A binder for this site on FlgN, a flagellar protein from Cytophagales, had to cover leucines and aromatic rings on helices and loops while accommodating the lysine, arginine and glutamine side chains scattered among them. Nonpolar surface favors burial, but burying a charge without a partner is costly.

Target sequence: MQPRPLPALQQLQQLHDQLLGLSAYLAADQQVMLRLCREAPAELTRLAGLGLTEGWRRQVRASQELLELACREAAQPQPQWQLVLSALKGALYPWAHLPPPRREPFNPVGPHF

Starting antibody Fv: VH: QVQLVQSGAEVKKPGSSVKVSCKASGGSLSDYSISWVRQAPGQGLEWMGWIIPSDEEKNYAQKFQGRVIITADESSNTAYMELNSLKSEDTAVYYCAKFPFGFFYFSDDLDEEYFIIWGQGTMVTVSS VL: DIVLTQTPLSLPVSLGDQASISCRSSQSLLEYKPLIQFHWYLQKPGQSPKLLIYKVDNRASGVPDRFSGSGSGTDFTLKISRVEAEDLGVYFCSQDLIFERITFGAGTKLELK

All structures here were modelled, and every change in binding was a prediction rather than a measurement. Numbering is sequential along each chain. HC and LC mark the antibody's heavy and light chains, and residues without either label belong to the target.

The first mutant combined HC Asp31Tyr, HC Phe106Asp and LC Glu100Gln. HC Asp31 had no steady contact, HC Phe106 lay against Leu66 and Gly90, and LC Glu100 hydrogen-bonded to Gln82. The combination was predicted to stabilize the complex and became the current lead. In a shifted pose, HC Tyr31 covered His97 through Pro100, HC Asp106 grazed Arg58, and LC Gln100 hydrogen-bonded to Ser86. Tyrosine stacking against the proline-rich loop plausibly helped, although no substitution was isolated.

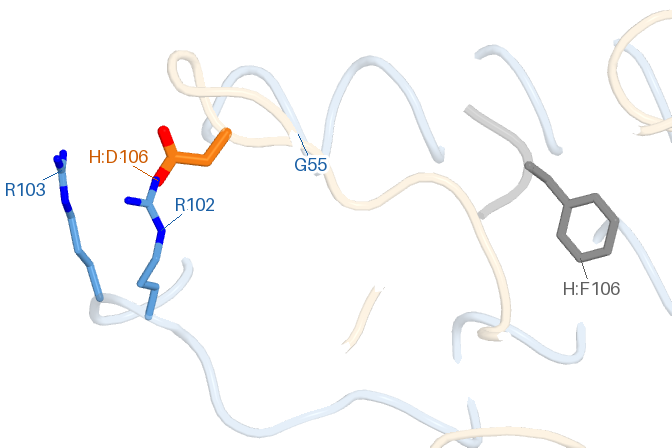
HC Phe106Asp near Gly55, Arg102 and Arg103, with the old side chain gray, the new one orange and target residues blue. Only one of the repeated predictions is pictured each time, with dashes for its possible hydrogen bonds; only those that persist from model to model count as bonds in the text.

HC Ile52Leu, HC Asp111Ser and LC Ile98Gly came next. HC Ile52 rested on Tyr93, HC Asp111 formed a salt bridge with Arg102, and LC Ile98 brushed Leu66, Ser86 and Gly90. The mutant was predicted to be severely damaging. No reliable pose emerged; lost charge pairing and altered packing were both possible causes.

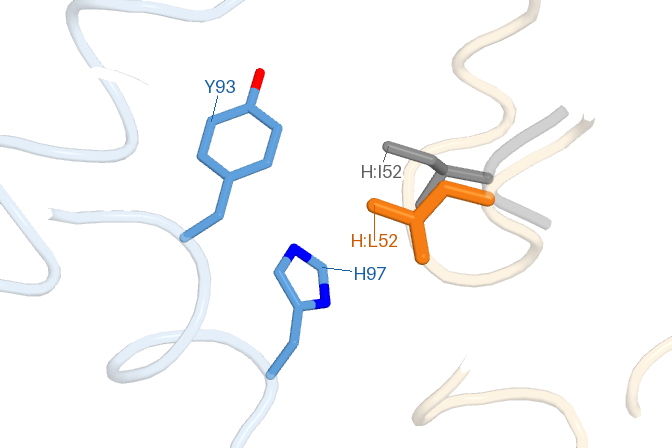
HC Ile52Leu with Tyr93 and His97.

HC Ser30Arg and HC Asp106Phe replaced residues that only skimmed His97 and Arg58, respectively. They were predicted to be harmless, without a gain, and were not kept. HC Arg30 found no partner. HC Phe106 met Trp56, Gln59, Trp95 and Leu98, but HC Phe104 lost the first three, suggesting that one ring merely displaced another.

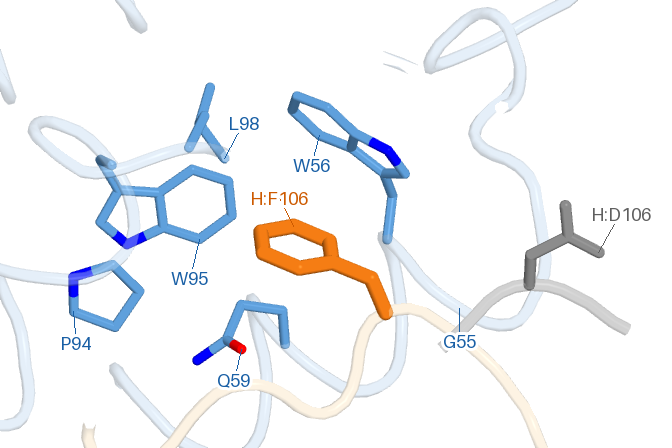
HC Asp106Phe with Trp56, Gln59, Trp95 and Leu98.

HC Tyr31Asp, HC Ser54Asn and HC Asp111Lys altered the cover over His97 through Pro100, a hydrogen bond to His97 and the Arg102 salt bridge. Strong destabilization was predicted, with no dependable pose. Lysine might have repelled Arg102, compounding the loss of the tyrosine.

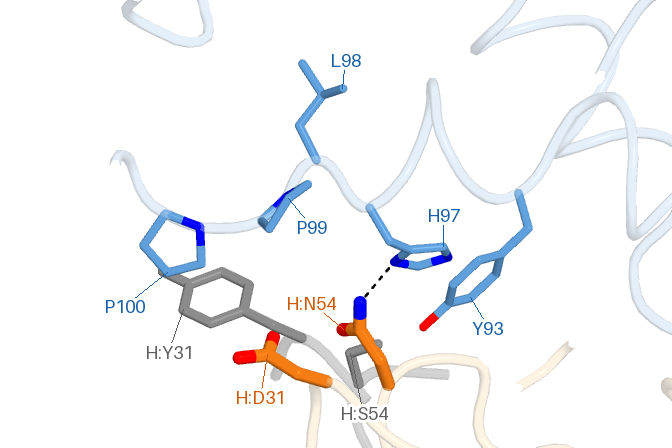
HC Tyr31Asp and HC Ser54Asn with Tyr93 and His97 through Pro100.

LC Leu35Lys changed a residue nestled against Leu66, Leu69 and Ser86. This single substitution was predicted to be very harmful, and the complex could not be modelled confidently. A charge was probably costly to bury between leucines.

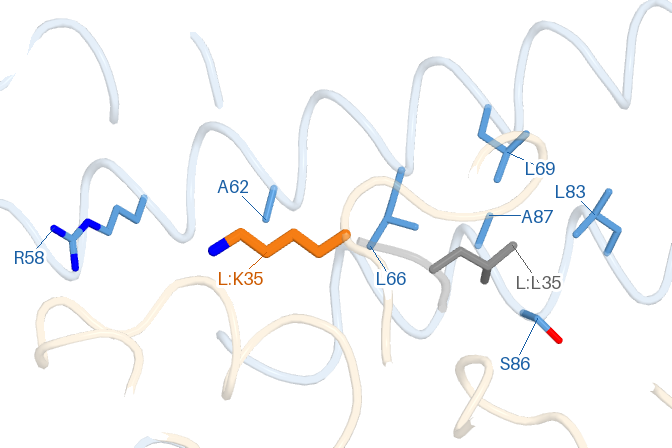
LC Leu35Lys, overlaid on the lead's pose, with Leu66, Leu69 and Ser86.

HC Tyr105His replaced a residue that leaned on Arg58 and shared a backbone hydrogen bond with Gly55. It was predicted to be tolerated but no better, so the lead stood. Histidine only grazed Arg58, implying that the old contacts contributed little.

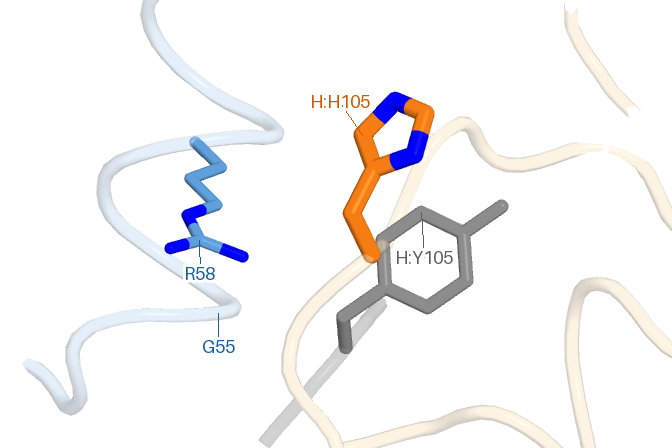
HC Tyr105His with Gly55 and Arg58.

HC Glu57Asp was paired with LC Ile98Leu. The glutamate formed a salt bridge with Lys89 and a hydrogen bond to Tyr93, while the isoleucine lightly touched Leu66, Ser86 and Gly90. The pair was predicted to be advantageous and became the current lead. HC Asp57 kept both bonds and also pressed against Tyr93, whereas LC Leu98 remained peripheral. The shorter acid may have allowed a closer fit, though the pose and the third HC loop also shifted.

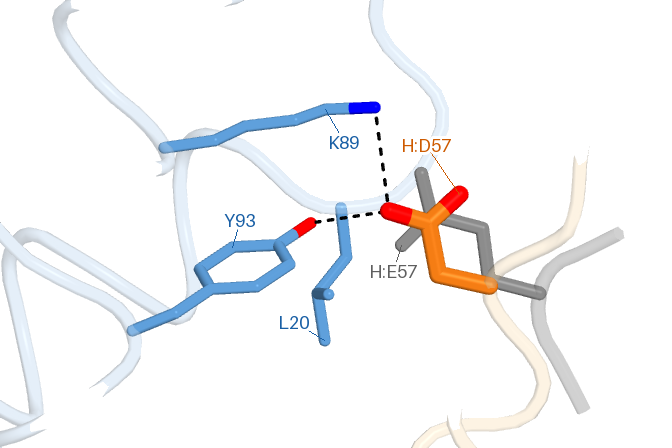
HC Glu57Asp with Leu20, Lys89 and Tyr93.

HC Tyr31Asn and LC Leu35Tyr altered the contacts with Leu98 through Pro100 and with Leu66, Leu69 and Ser86. They were predicted to destabilize the complex greatly, leaving no trustworthy pose. Asparagine offered the prolines less nonpolar surface, and tyrosine may have crowded the helices.

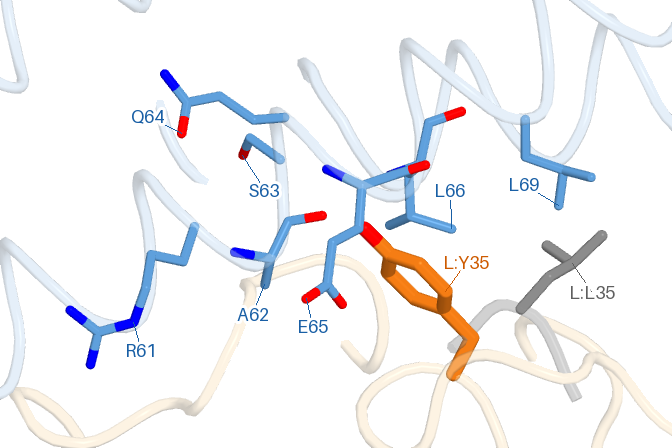
LC Leu35Tyr, overlaid on the lead's pose, with Ala62, Glu65, Leu66 and Leu69.

HC Phe115Arg accompanied LC Tyr32Arg. The phenylalanine had no steady contact; the tyrosine lay on Leu69 and Leu83 and hydrogen-bonded to Gln80. Both together were predicted to be harmless, though not helpful, and were set aside. HC Arg115 stayed unengaged and LC Arg32 retained Leu83, perhaps packing through its hydrocarbon stem while its charge remained in water.

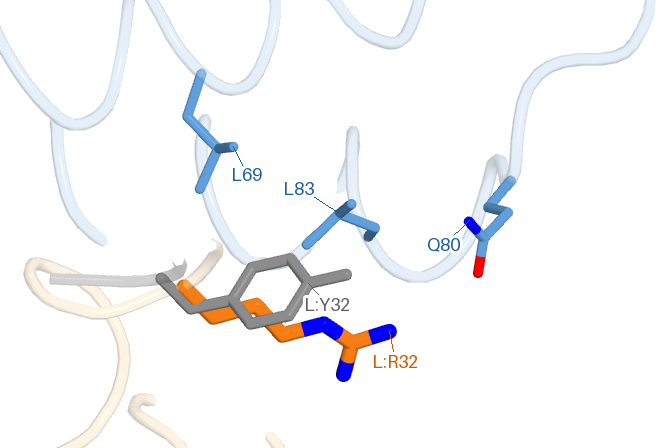
LC Tyr32Arg with Leu69, Gln80 and Leu83.

Another mutant carried HC Asp55Asn, HC Asp57Val and LC Ser61Leu. HC Asp55 touched Leu20 and hydrogen-bonded to His97, HC Asp57 engaged Lys89 and Tyr93, and LC Ser61 had no steady contact. The set was predicted to be highly damaging and gave no credible pose. Losing the partner of Lys89 was a plausible but unisolated cause.

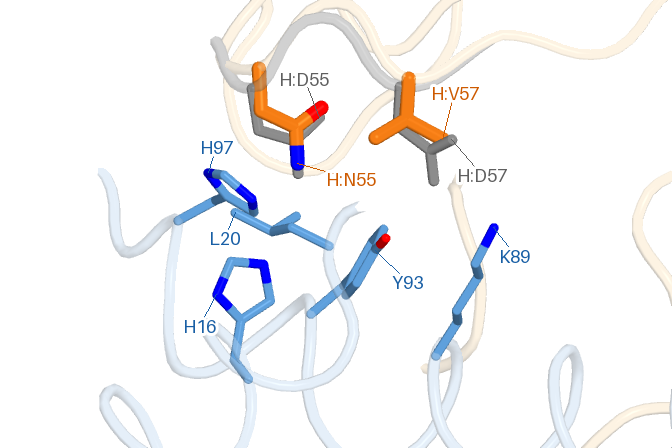
HC Asp55Asn and HC Asp57Val, overlaid on the lead's pose, with Lys89, Tyr93 and His97.

HC Asp55Leu, HC Phe103Ile and HC Leu110Arg followed. The aspartate contacted Leu20 and His97, the phenylalanine Arg58 and Gln59, and the leucine Glu54 and Arg58. The predicted effect was harmful, though less severely so. HC Leu55 met Tyr93 and His97 without a hydrogen bond, HC Ile103 scarcely reached Gln59, and HC Arg110 disengaged, possibly repelled by Arg58.

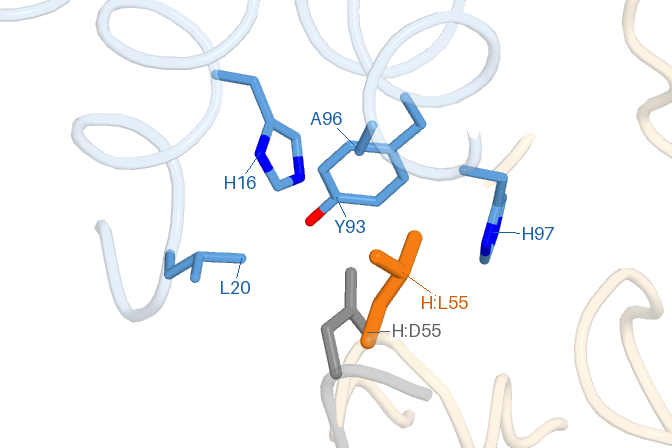
HC Asp55Leu with Leu20, Tyr93 and His97.

LC Phe99Leu replaced a ring lying across Lys89, Gly90 and Tyr93. It was predicted to destabilize the complex markedly. Leucine kept Lys89 and Tyr93 but lost Gly90, and the pose shifted. Glycine leaves a flat patch on a helix, which a ring probably covered better than a branched chain.

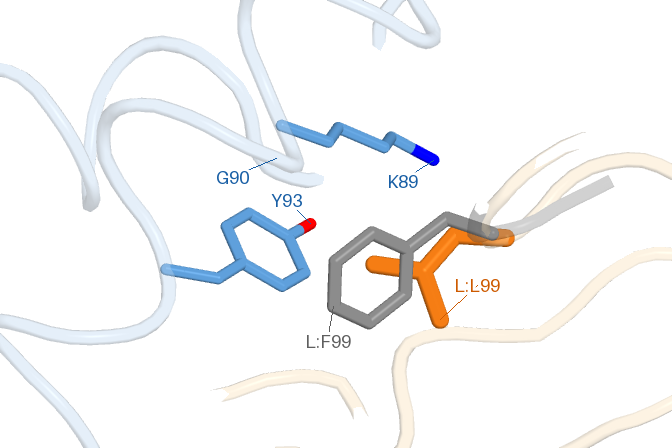
LC Phe99Leu with Lys89, Gly90 and Tyr93.

HC Ser107Leu, LC Leu35Met and LC Leu98Thr were tested together. The serine's backbone bonded to Gly55, LC Leu35 sat against Leu66, Leu69 and Ser86, and LC Leu98 brushed Leu66, Ser86 and Gly90. The mutant was predicted to be very damaging. HC Leu107 reached Trp56 and Gln59, LC Met35 added Leu83 and Ala87, and LC Thr98 grazed only Ser86. The added contacts apparently failed to offset a shift that broke others, including HC Phe104 against Arg102.

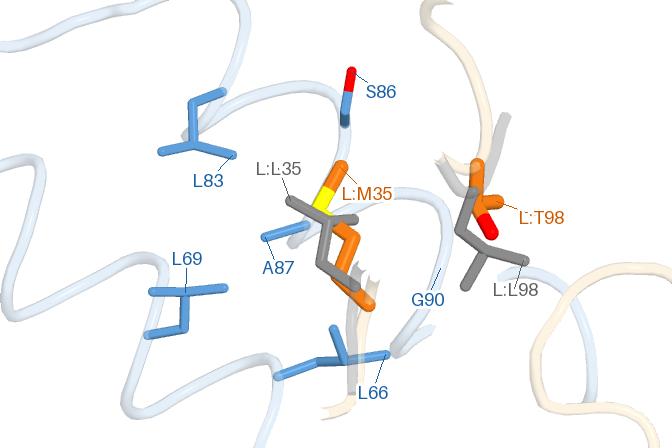
LC Leu35Met and LC Leu98Thr with Leu66, Leu69, Leu83 and Ser86.

LC Ser61Asp changed a residue with no steady target contact. It was predicted to be strongly harmful. The aspartate also found no partner, yet the pose moved and several HC contacts disappeared. Local contacts did not explain this result.

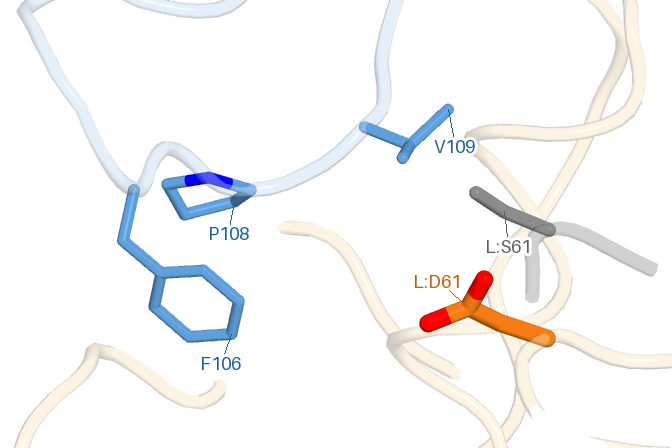
LC Ser61Asp with the target's Phe106, Pro108 and Val109.

LC Phe99Asn again replaced the ring over Lys89, Gly90 and Tyr93. Severe destabilization was predicted, and no convincing pose remained. Like the leucine mutant, this suggested a need for a broad, flat nonpolar face.

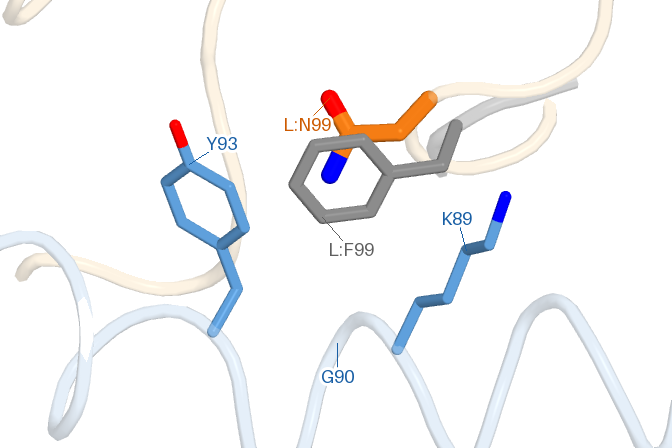
LC Phe99Asn with Lys89, Gly90 and Tyr93.

HC Tyr105Phe removed a hydroxyl from a residue that now contacted Trp56, Leu98 and Pro99 and hydrogen-bonded to Thr53 and Pro99. The substitution was predicted to be helpful and gave the new current lead. HC Phe105 itself only skimmed Gly55 and Arg58, but in the shifted pose HC Phe104 regained Gln59 and HC Tyr31 regained His97. The benefit therefore seemed indirect, arising from rearrangement of the loop.

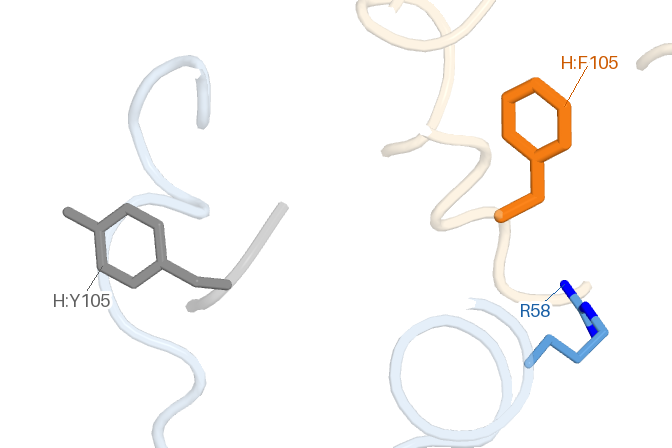
HC Tyr105Phe with Arg58.

HC Ser107Asp was combined with LC Pro34Leu. The serine by then had no steady contact, and the proline rested on Glu65, Leu66 and Leu69. The pair was predicted to be very harmful. HC Asp107 formed a salt bridge with Arg58 and LC Leu34 traded Leu69 for Ala62, while HC Phe101 lost Tyr93 and Pro94. Proline's rigidity may have helped hold the pose.

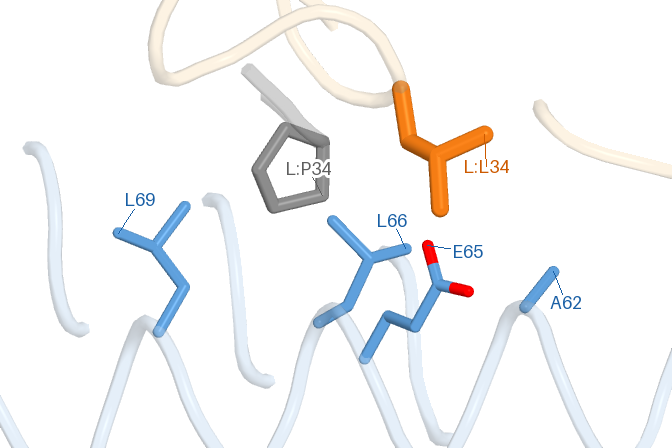
LC Pro34Leu with Ala62, Glu65, Leu66 and Leu69.

The best design was thus the HC Tyr105Phe mutant, which also carried HC Asp31Tyr, HC Glu57Asp, HC Phe106Asp, LC Ile98Leu and LC Glu100Gln. Its interface was modelled confidently, and it was predicted to bind far better than the starting antibody.

Final antibody Fv: VH: QVQLVQSGAEVKKPGSSVKVSCKASGGSLSYYSISWVRQAPGQGLEWMGWIIPSDEDKNYAQKFQGRVIITADESSNTAYMELNSLKSEDTAVYYCAKFPFGFFFDSDDLDEEYFIIWGQGTMVTVSS VL: DIVLTQTPLSLPVSLGDQASISCRSSQSLLEYKPLIQFHWYLQKPGQSPKLLIYKVDNRASGVPDRFSGSGSGTDFTLKISRVEAEDLGVYFCSQDLLFQRITFGAGTKLELK

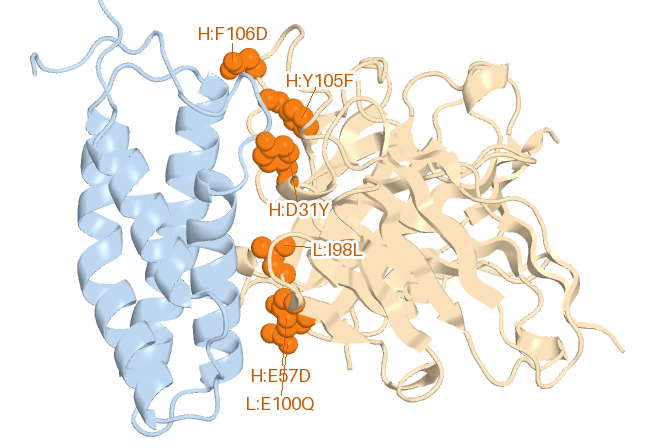
The final complex, with the target pale blue, the antibody pale orange and side chains that differ from the start as orange spheres.

The predictions favored aromatic cover along the target's Lys89 to Pro100 stretch: LC Phe99 over Gly90 and Tyr93, HC Phe101 on Tyr93 and Pro94, HC Phe104 against Trp95 and nearby Trp56, and HC Tyr31 on the proline-rich loop. Around Leu66 they favored compact nonpolar side chains, LC Pro34 and LC Leu35. Polar partners completed the interface, with HC Asp57 facing Lys89, HC Ser54 facing His97, HC Asp55 facing Tyr93 and LC Gln100 facing Ser86. The firmest evidence, from single substitutions, favored phenylalanine at HC 105 and argued against lysine at LC 35, loss of the ring at LC 99 and aspartate at LC 61. Combined mutants also cautioned against removing the HC acids, or adding contacts at the expense of existing packing.